Side-chain replacements in a minibinder against a bacterial AMMECR1 domain-containing protein

Target, the AMMECR1 domain-containing protein: MEEEKRKKVLLELARKAIEKTLANNRLTITPLSEIIDIEKEKELAEILEEKKGVFVTLKKSGQVRGCIGTISKDEIWIQVQKYAVFSAFNDPRFPPVEKEELKDIKIEISVLDDPKDIKNIEEIELGKDGIIMEIGGKGGVLLPEVAVEYGVKTPQEFLEMLCRKIGIPNDSWKKAKIKKFRTEKITE

Starting binder: DEAAVRAWLRRNGYINEDRRAKIEPVFGMDGEQFLVAFVYDADDTSERDPEKSFLFDADGNVLKKL

Backbone model:
Amino acid sequence: MEEEKRKKVLLELARKAIEKTLANNRLTITPLSEIIDIEKEKELAEILEEKKGVFVTLKKSGQVRGCIGTISKDEIWIQVQKYAVFSAFNDPRFPPVEKEELKDIKIEISVLDDPKDIKNIEEIELGKDGIIMEIGGKGGVLLPEVAVEYGVKTPQEFLEMLCRKIGIPNDSWKKAKIKKFRTEKITE
Amino acid sequence: DEAAVRAWLRRNGYINEDRRAKIEPVFGMDGEQFLVAFVYDADDTSERDPEKSFLFDADGNVLKKL
């Protein structure tokens, strides 16, 4: 099916972007036409060109090795490459990925559906919804799986976690703009 | 903020008659916000292969260059 091909192409593009950037020492994008025959696979090209936010998570031995993403929408075949590179080399929490590490890295891609405003925090479905918070020039995003990974029990706890992670008081969510979103998770 | 990032880019020659930048927020796993800047030739409409890219903290300080 075209969706299975789409997943394979996105993962291949992400990995190639890391490899090429290591080799070239600069962000290096592989054109979509080098991976698929666009004229023969127009439907596949269209679903690779949809405009959505993306996060790329790199894992090593089951642990996050880097994770950077955006909620801004652009064509996902480009987005996965940019944010694979940023997750590998530009996540300030981790040293840059080395060539010898690549064989031990697993790539996960989260493709974000359009965020929706919420009026009541009980609208947040733990494990299914990610959250976006914005207040006073500070902002943050948590992917849906973070709630499960950290054993979060309530939407309030999830919002408080985000407050702590971005360095603001736990009750700041009461004055914040809050949105929720769903993801399609694509794993190697 | 974005204004600080644009000022830094302009001062360092990455925004002028021949160069433009696309600046957008990006986020880490821990929820932190950063700003990314992608630098292109002024007439590059594709935005597929930036000349330079930078990561800034939320205050506009340069963290990384690629």

All structures and binding effects described here are computed from predicted complexes, and none is measured.

The mutant M29Y/K64R is more likely to bind than the starting design, by the model. In a binder loop, Y29 keeps methionine's contacts with target V64 and C67, reaches target V146 and hydrogen-bonds to target E149. On strand 4, R64 still lies against target N90 and adds hydrogen bonds to the target backbone at F89, D91 and F94, as suits a guanidinium group with several donors. Either gain could matter, and both replacements are carried forward.

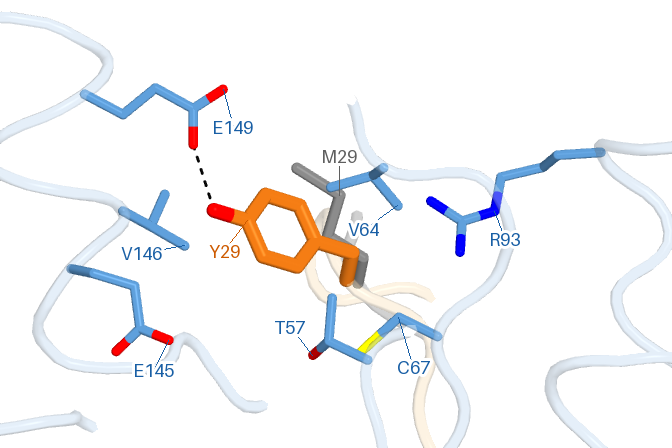
M29Y near target V64, C67, V146 and E149, with the old side chain gray, the new one orange and target residues blue. These views use one predicted model apiece and draw its polar contacts as dashes; the text follows the consensus of the predictions, so the two can differ.

Y29T/D30E is predicted to be far less likely to bind than the best design so far. T29 hydrogen-bonds to target R93 but loses target V64, V146 and E149, while its loop neighbor E30 trades a salt bridge with target R93 for one with K165. Losing the ring's reach is a plausible cause, though it is not isolated.

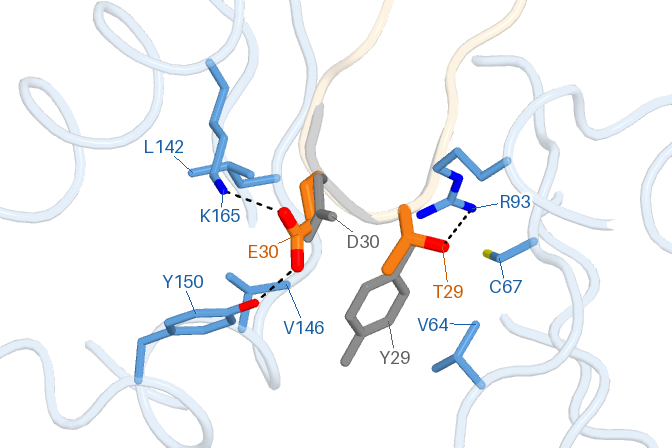
Y29T/D30E with target V64, C67, R93, V146 and K165.

F34M/E51H leaves the modelled likelihood of binding about the same and is not kept. On strand 2, M34 retains target P92 but loses I68, and position 51 only grazes target R26 with either side chain. Elsewhere, new backbone hydrogen bonds may offset contacts lost by binder D30.

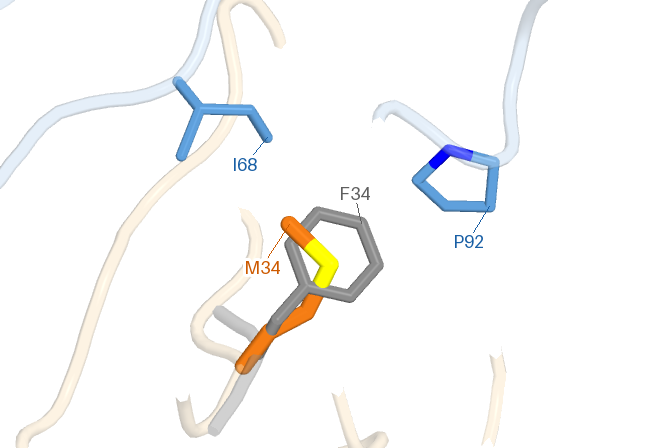
F34M with target I68 and P92.

V26E/F38Y/S53K is far less likely to bind, by the model, which cannot place this mutant reliably on the target. Beforehand, binder V26 rests on target I68 and Y83, and binder F38 and S53 both meet target F86. New charges on this largely hydrophobic surface may be costly, but there are no dependable new contacts to confirm it.

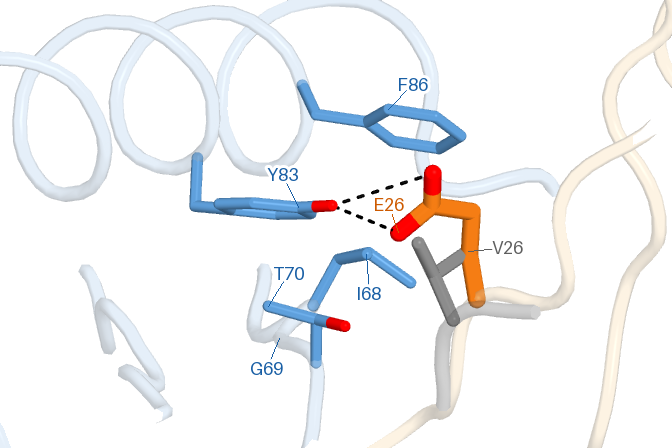
V26E with target I68, Y83 and F86.

With E32R/L35F/K65R, predicted binding becomes more likely, and all three replacements are carried forward. The contacts do not readily explain this. On strand 2, R32 turns a salt bridge with target R93 into a close pairing of like charges, and position 35 has no stable contact; position 65 still only brushes target N90. Elsewhere, binder K22 gains a salt bridge to target D74 and binder P25 a backbone hydrogen bond to target T70, but other contacts are lost.

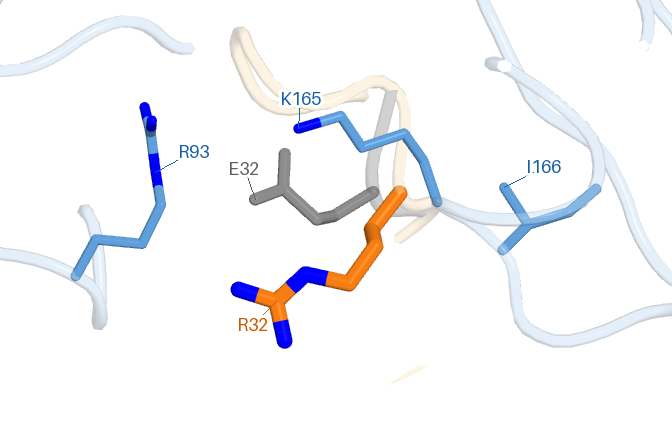
E32R with target R93, K165 and I166.

The model finds R48F/L55V far less likely to bind than the best design so far. Loop residue F48 settles against target P31 and W77, which arginine only skims, while the shorter V55 on strand 3 keeps target F86 and N90 but loses P92. Binder Q33 also loses its hydrogen bond to target G139. The added aromatic contact apparently does not compensate.

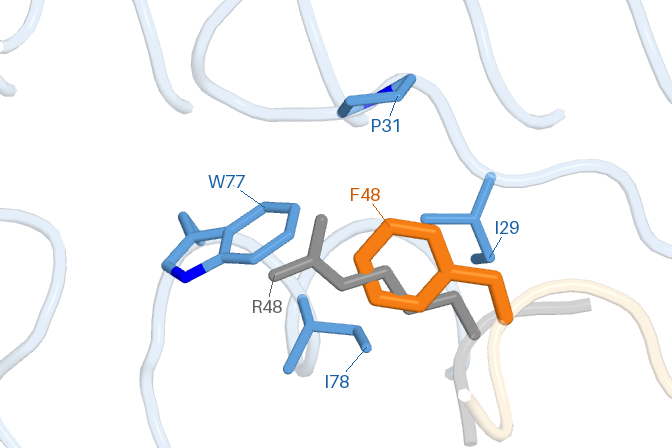
R48F with target I29, P31 and W77.

P50K alone makes binding far less likely in the prediction. In this loop, proline lies against target L27 and its backbone hydrogen-bonds to target R26, whereas lysine keeps only a marginal contact with L27. Binder D49 also loses its hydrogen bond to target I29, suggesting that the rigid proline holds the loop in shape.

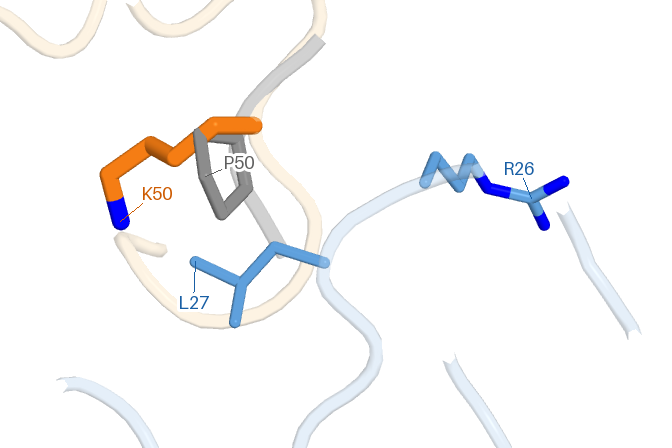
P50K with target R26 and L27.

R32E/L55M/R64L is much less likely to bind, by the model. E32 finds no lasting partner, M55 loses target P92, and L64 touches target N90 but cannot make arginine's hydrogen bonds to the target backbone. Binder D30 gains salt bridges with target R93 and K165, apparently too little to compensate. No single replacement can be blamed.

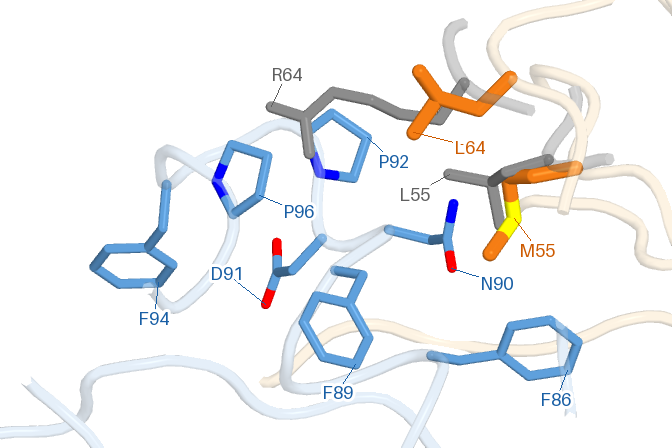
R64L/L55M with target F86, F89, N90, D91, P92 and F94.

F34Y is modelled as about equally likely to bind and is not adopted. Both rings rest on target P92, and the added hydroxyl makes no hydrogen bond to the target, which may be why little changes.

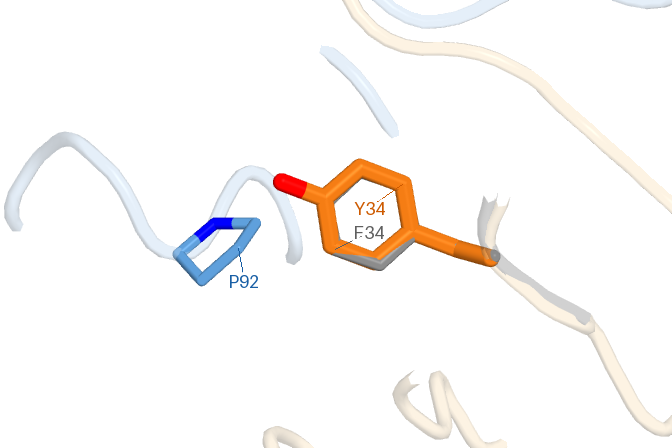
F34Y with target P92.

D30E/D49L lowers the predicted likelihood of binding. The longer E30 forms a salt bridge with target K165, but L49 gives up aspartate's hydrogen bonds to target R26 and the backbone of I29. Looser anchoring of this loop may be responsible, although a cost from E30 cannot be excluded.

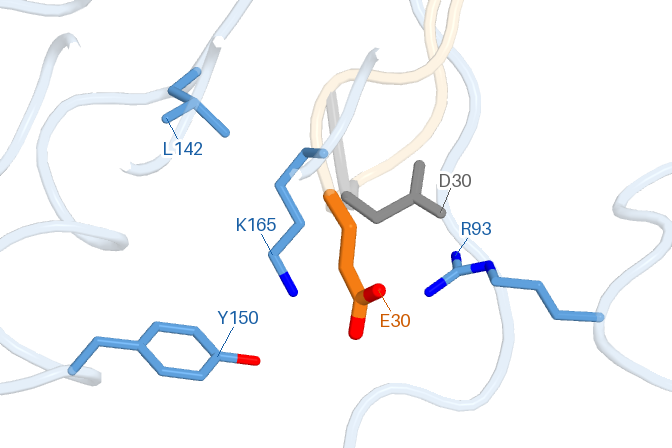
D30E with target R93, L142 and K165.

V36A is more likely to bind, by the model, and becomes the best design so far. This strand 2 position contacts target F86 before and after, while binder L66 shifts from target L27 to F89. A smaller side chain may let the sheet fit more comfortably over the bulky F86 ring.

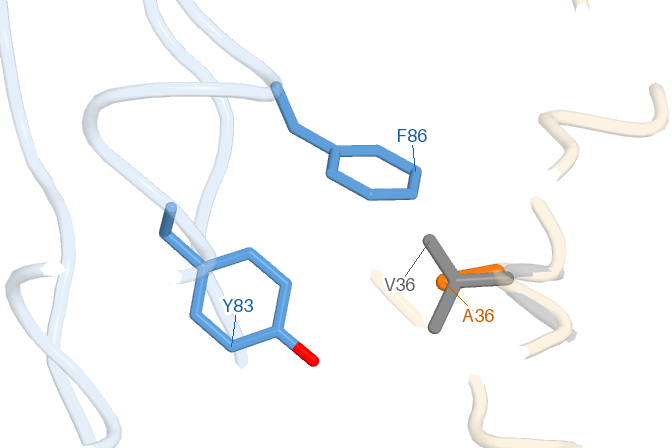
V36A with target Y83 and F86.

For F38W/R48L/R65K, the computed likelihood of binding is essentially unchanged, and the mutant is set aside. On strand 2, W38 keeps target K82, Y83 and F86 but loses L27. L48 meets target I29 as arginine does, and position 65 stays peripheral. A larger aromatic seems tolerable at 38 in this combination.

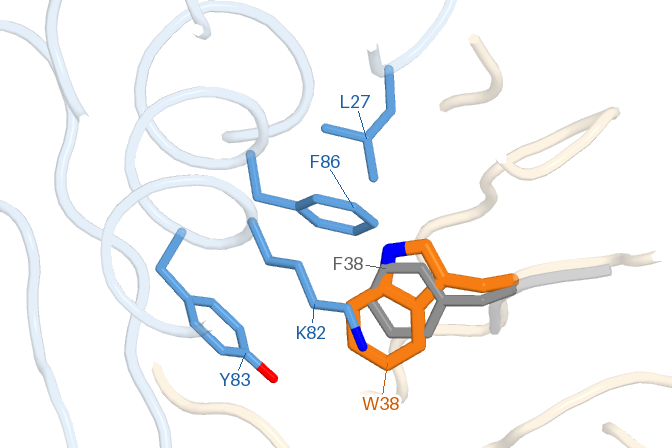
F38W with target L27, K82, Y83 and F86.

D30S/R32Q/R64Q is predicted to be less likely to bind. S30 lies against target K165 and Q32 removes the like charge beside target R93, but Q64 loses the hydrogen bonds to target F89, D91 and F94. Binder D49 also loses its bond to target I29. Relieving the apparent repulsion brings no net benefit, and the cause of the decline is not isolated.

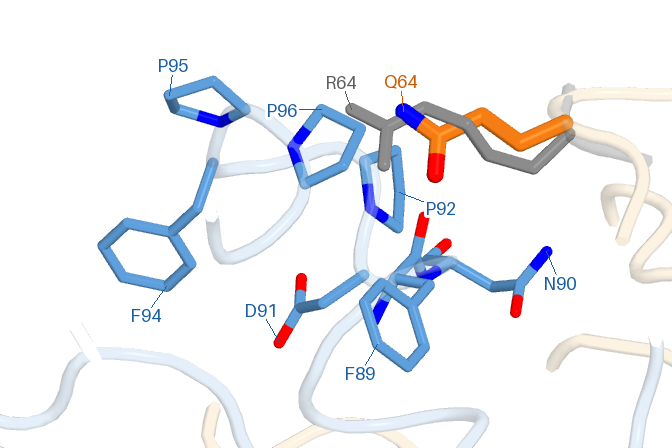
R64Q with target F89, N90, D91 and F94.

E24Q is about as likely to bind as the best design so far, by the model, and is not retained. On strand 1, glutamine keeps the contact with target S72 and the hydrogen bond to target Y83, losing the one to T70. The negative charge therefore seems dispensable.

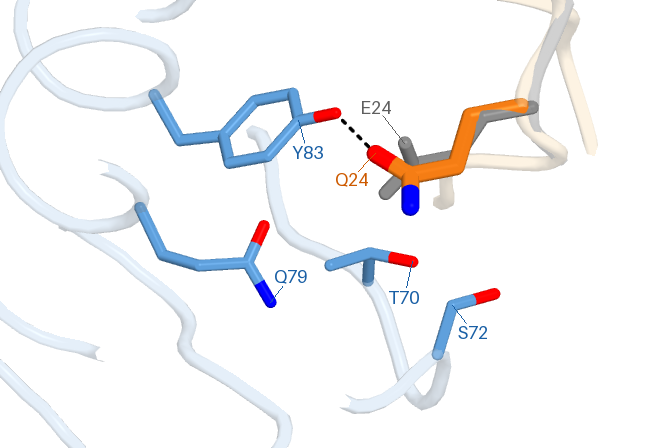
E24Q with target T70, S72 and Y83.

The model rates Y29D/R48L/L55V less likely to bind. D29 gains a salt bridge with target R93 but abandons V64, V146 and E149. L48 adds contacts with target W77 and I78, and V55 here keeps all of leucine's partners, so the missing tyrosine is the most plausible cause.

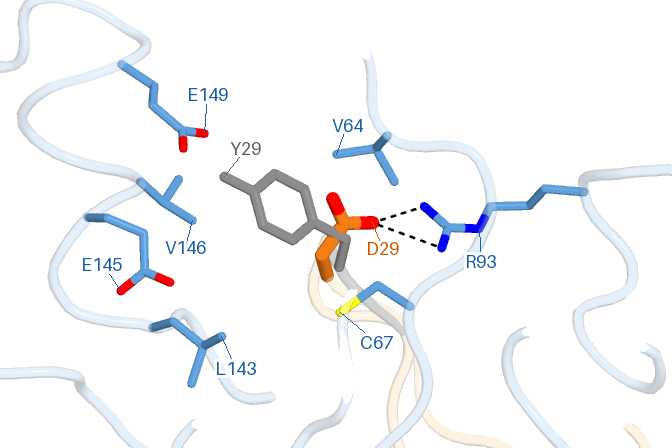
Y29D with target V64, C67, R93, V146 and E149.

E24V/Y29P/R64M also makes modelled binding less likely. V24 loses the hydrogen bonds to target T70 and Y83, and M64 those to the target backbone. P29, lacking an amide hydrogen, forfeits the backbone pairing with target C67, and the contacts with target V64, V146 and E149 go too. Several losses could contribute.

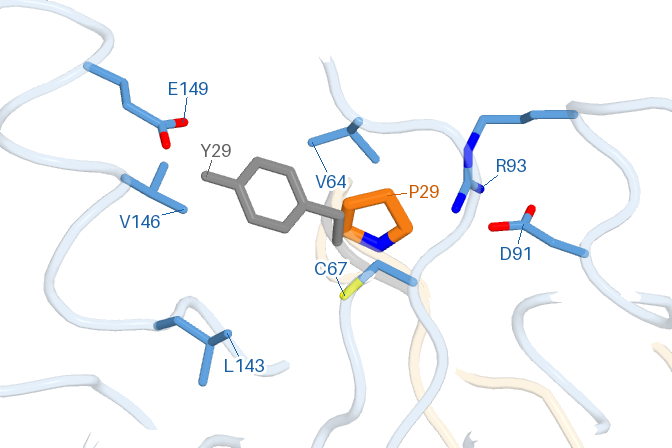
Y29P with target V64, C67, R93, V146 and E149.

R32K/E51Q/R64M has about the same predicted likelihood of binding and is not kept. K32 only skims target I166, and Q51 has no stable contact. M64 loses arginine's hydrogen bonds but lies against target N90 and P92, while binder D49 gains a salt bridge with target R26. Those hydrogen bonds thus appear replaceable, at least in this combination.

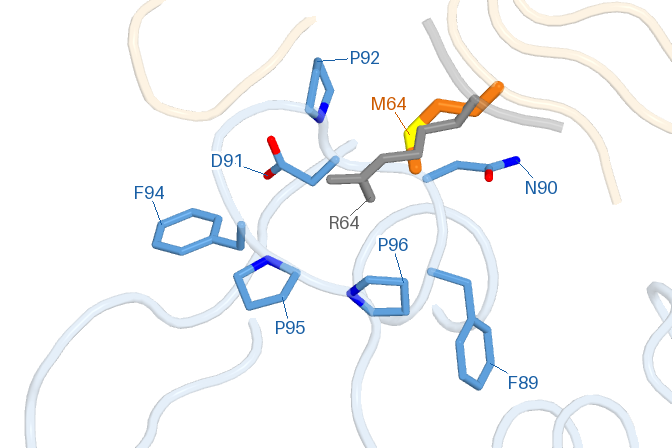
R64M with target F89, N90, D91, P92 and F94.

E24T/A36L/P50K is far less likely to bind, by the model. T24 scarcely reaches target T70, S72 and Y83, and K50 loses target R26 and L27. The larger L36 stays on target F86 while binder L55 loses it, possibly through crowding. Since P50K is very damaging alone, it may account for much of the drop.

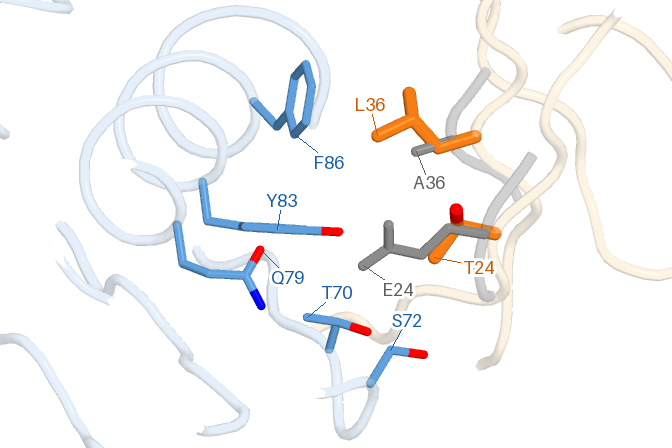
E24T/A36L with target T70, S72, Y83 and F86.

The best design overall is M29Y/E32R/L35F/V36A/K64R/K65R. It is predicted to be far more likely to bind than the starting design, with a confidently modelled interface.

Final binder: DEAAVRAWLRRNGYINEDRRAKIEPVFGYDGRQFFAAFVYDADDTSERDPEKSFLFDADGNVLRRL

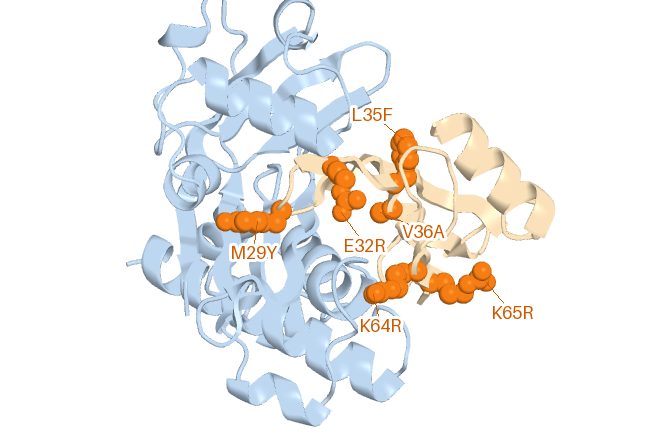
The final complex, with the target pale blue, the binder pale orange and side chains that differ from the start as orange spheres.

Against this target, the predictions favor a binder that pairs its backbone with target C67, G69 and V141 and covers the nearby hydrophobic surface. Binder V26 rests on target I68 and Y83, and binder F27, never varied, on target F55, I71, G140 and V141. Tyrosine is preferred at binder position 29, where it combines packing with a hydrogen bond to target E149. Around target F86, the favored binder residues are a small alanine at 36, an aromatic at 38 and leucine at 55. Binder P50, probably helped by D49, anchors a loop against target R26, L27 and I29. Arginine at binder position 64 suits the target backbone around F89 to F94, although methionine is tolerated in one combination. Binder position 24 accepts glutamate or glutamine, and 34 phenylalanine or tyrosine.

The predictions argue most directly against lysine at binder position 50. From combined replacements, and so less certainly, they also disfavor short side chains or proline at 29, charges at 26 and 53, leucine at 49, and valine or methionine at 55. An added salt bridge is not by itself a sign of better predicted binding, since several mutants gain one and still fare worse.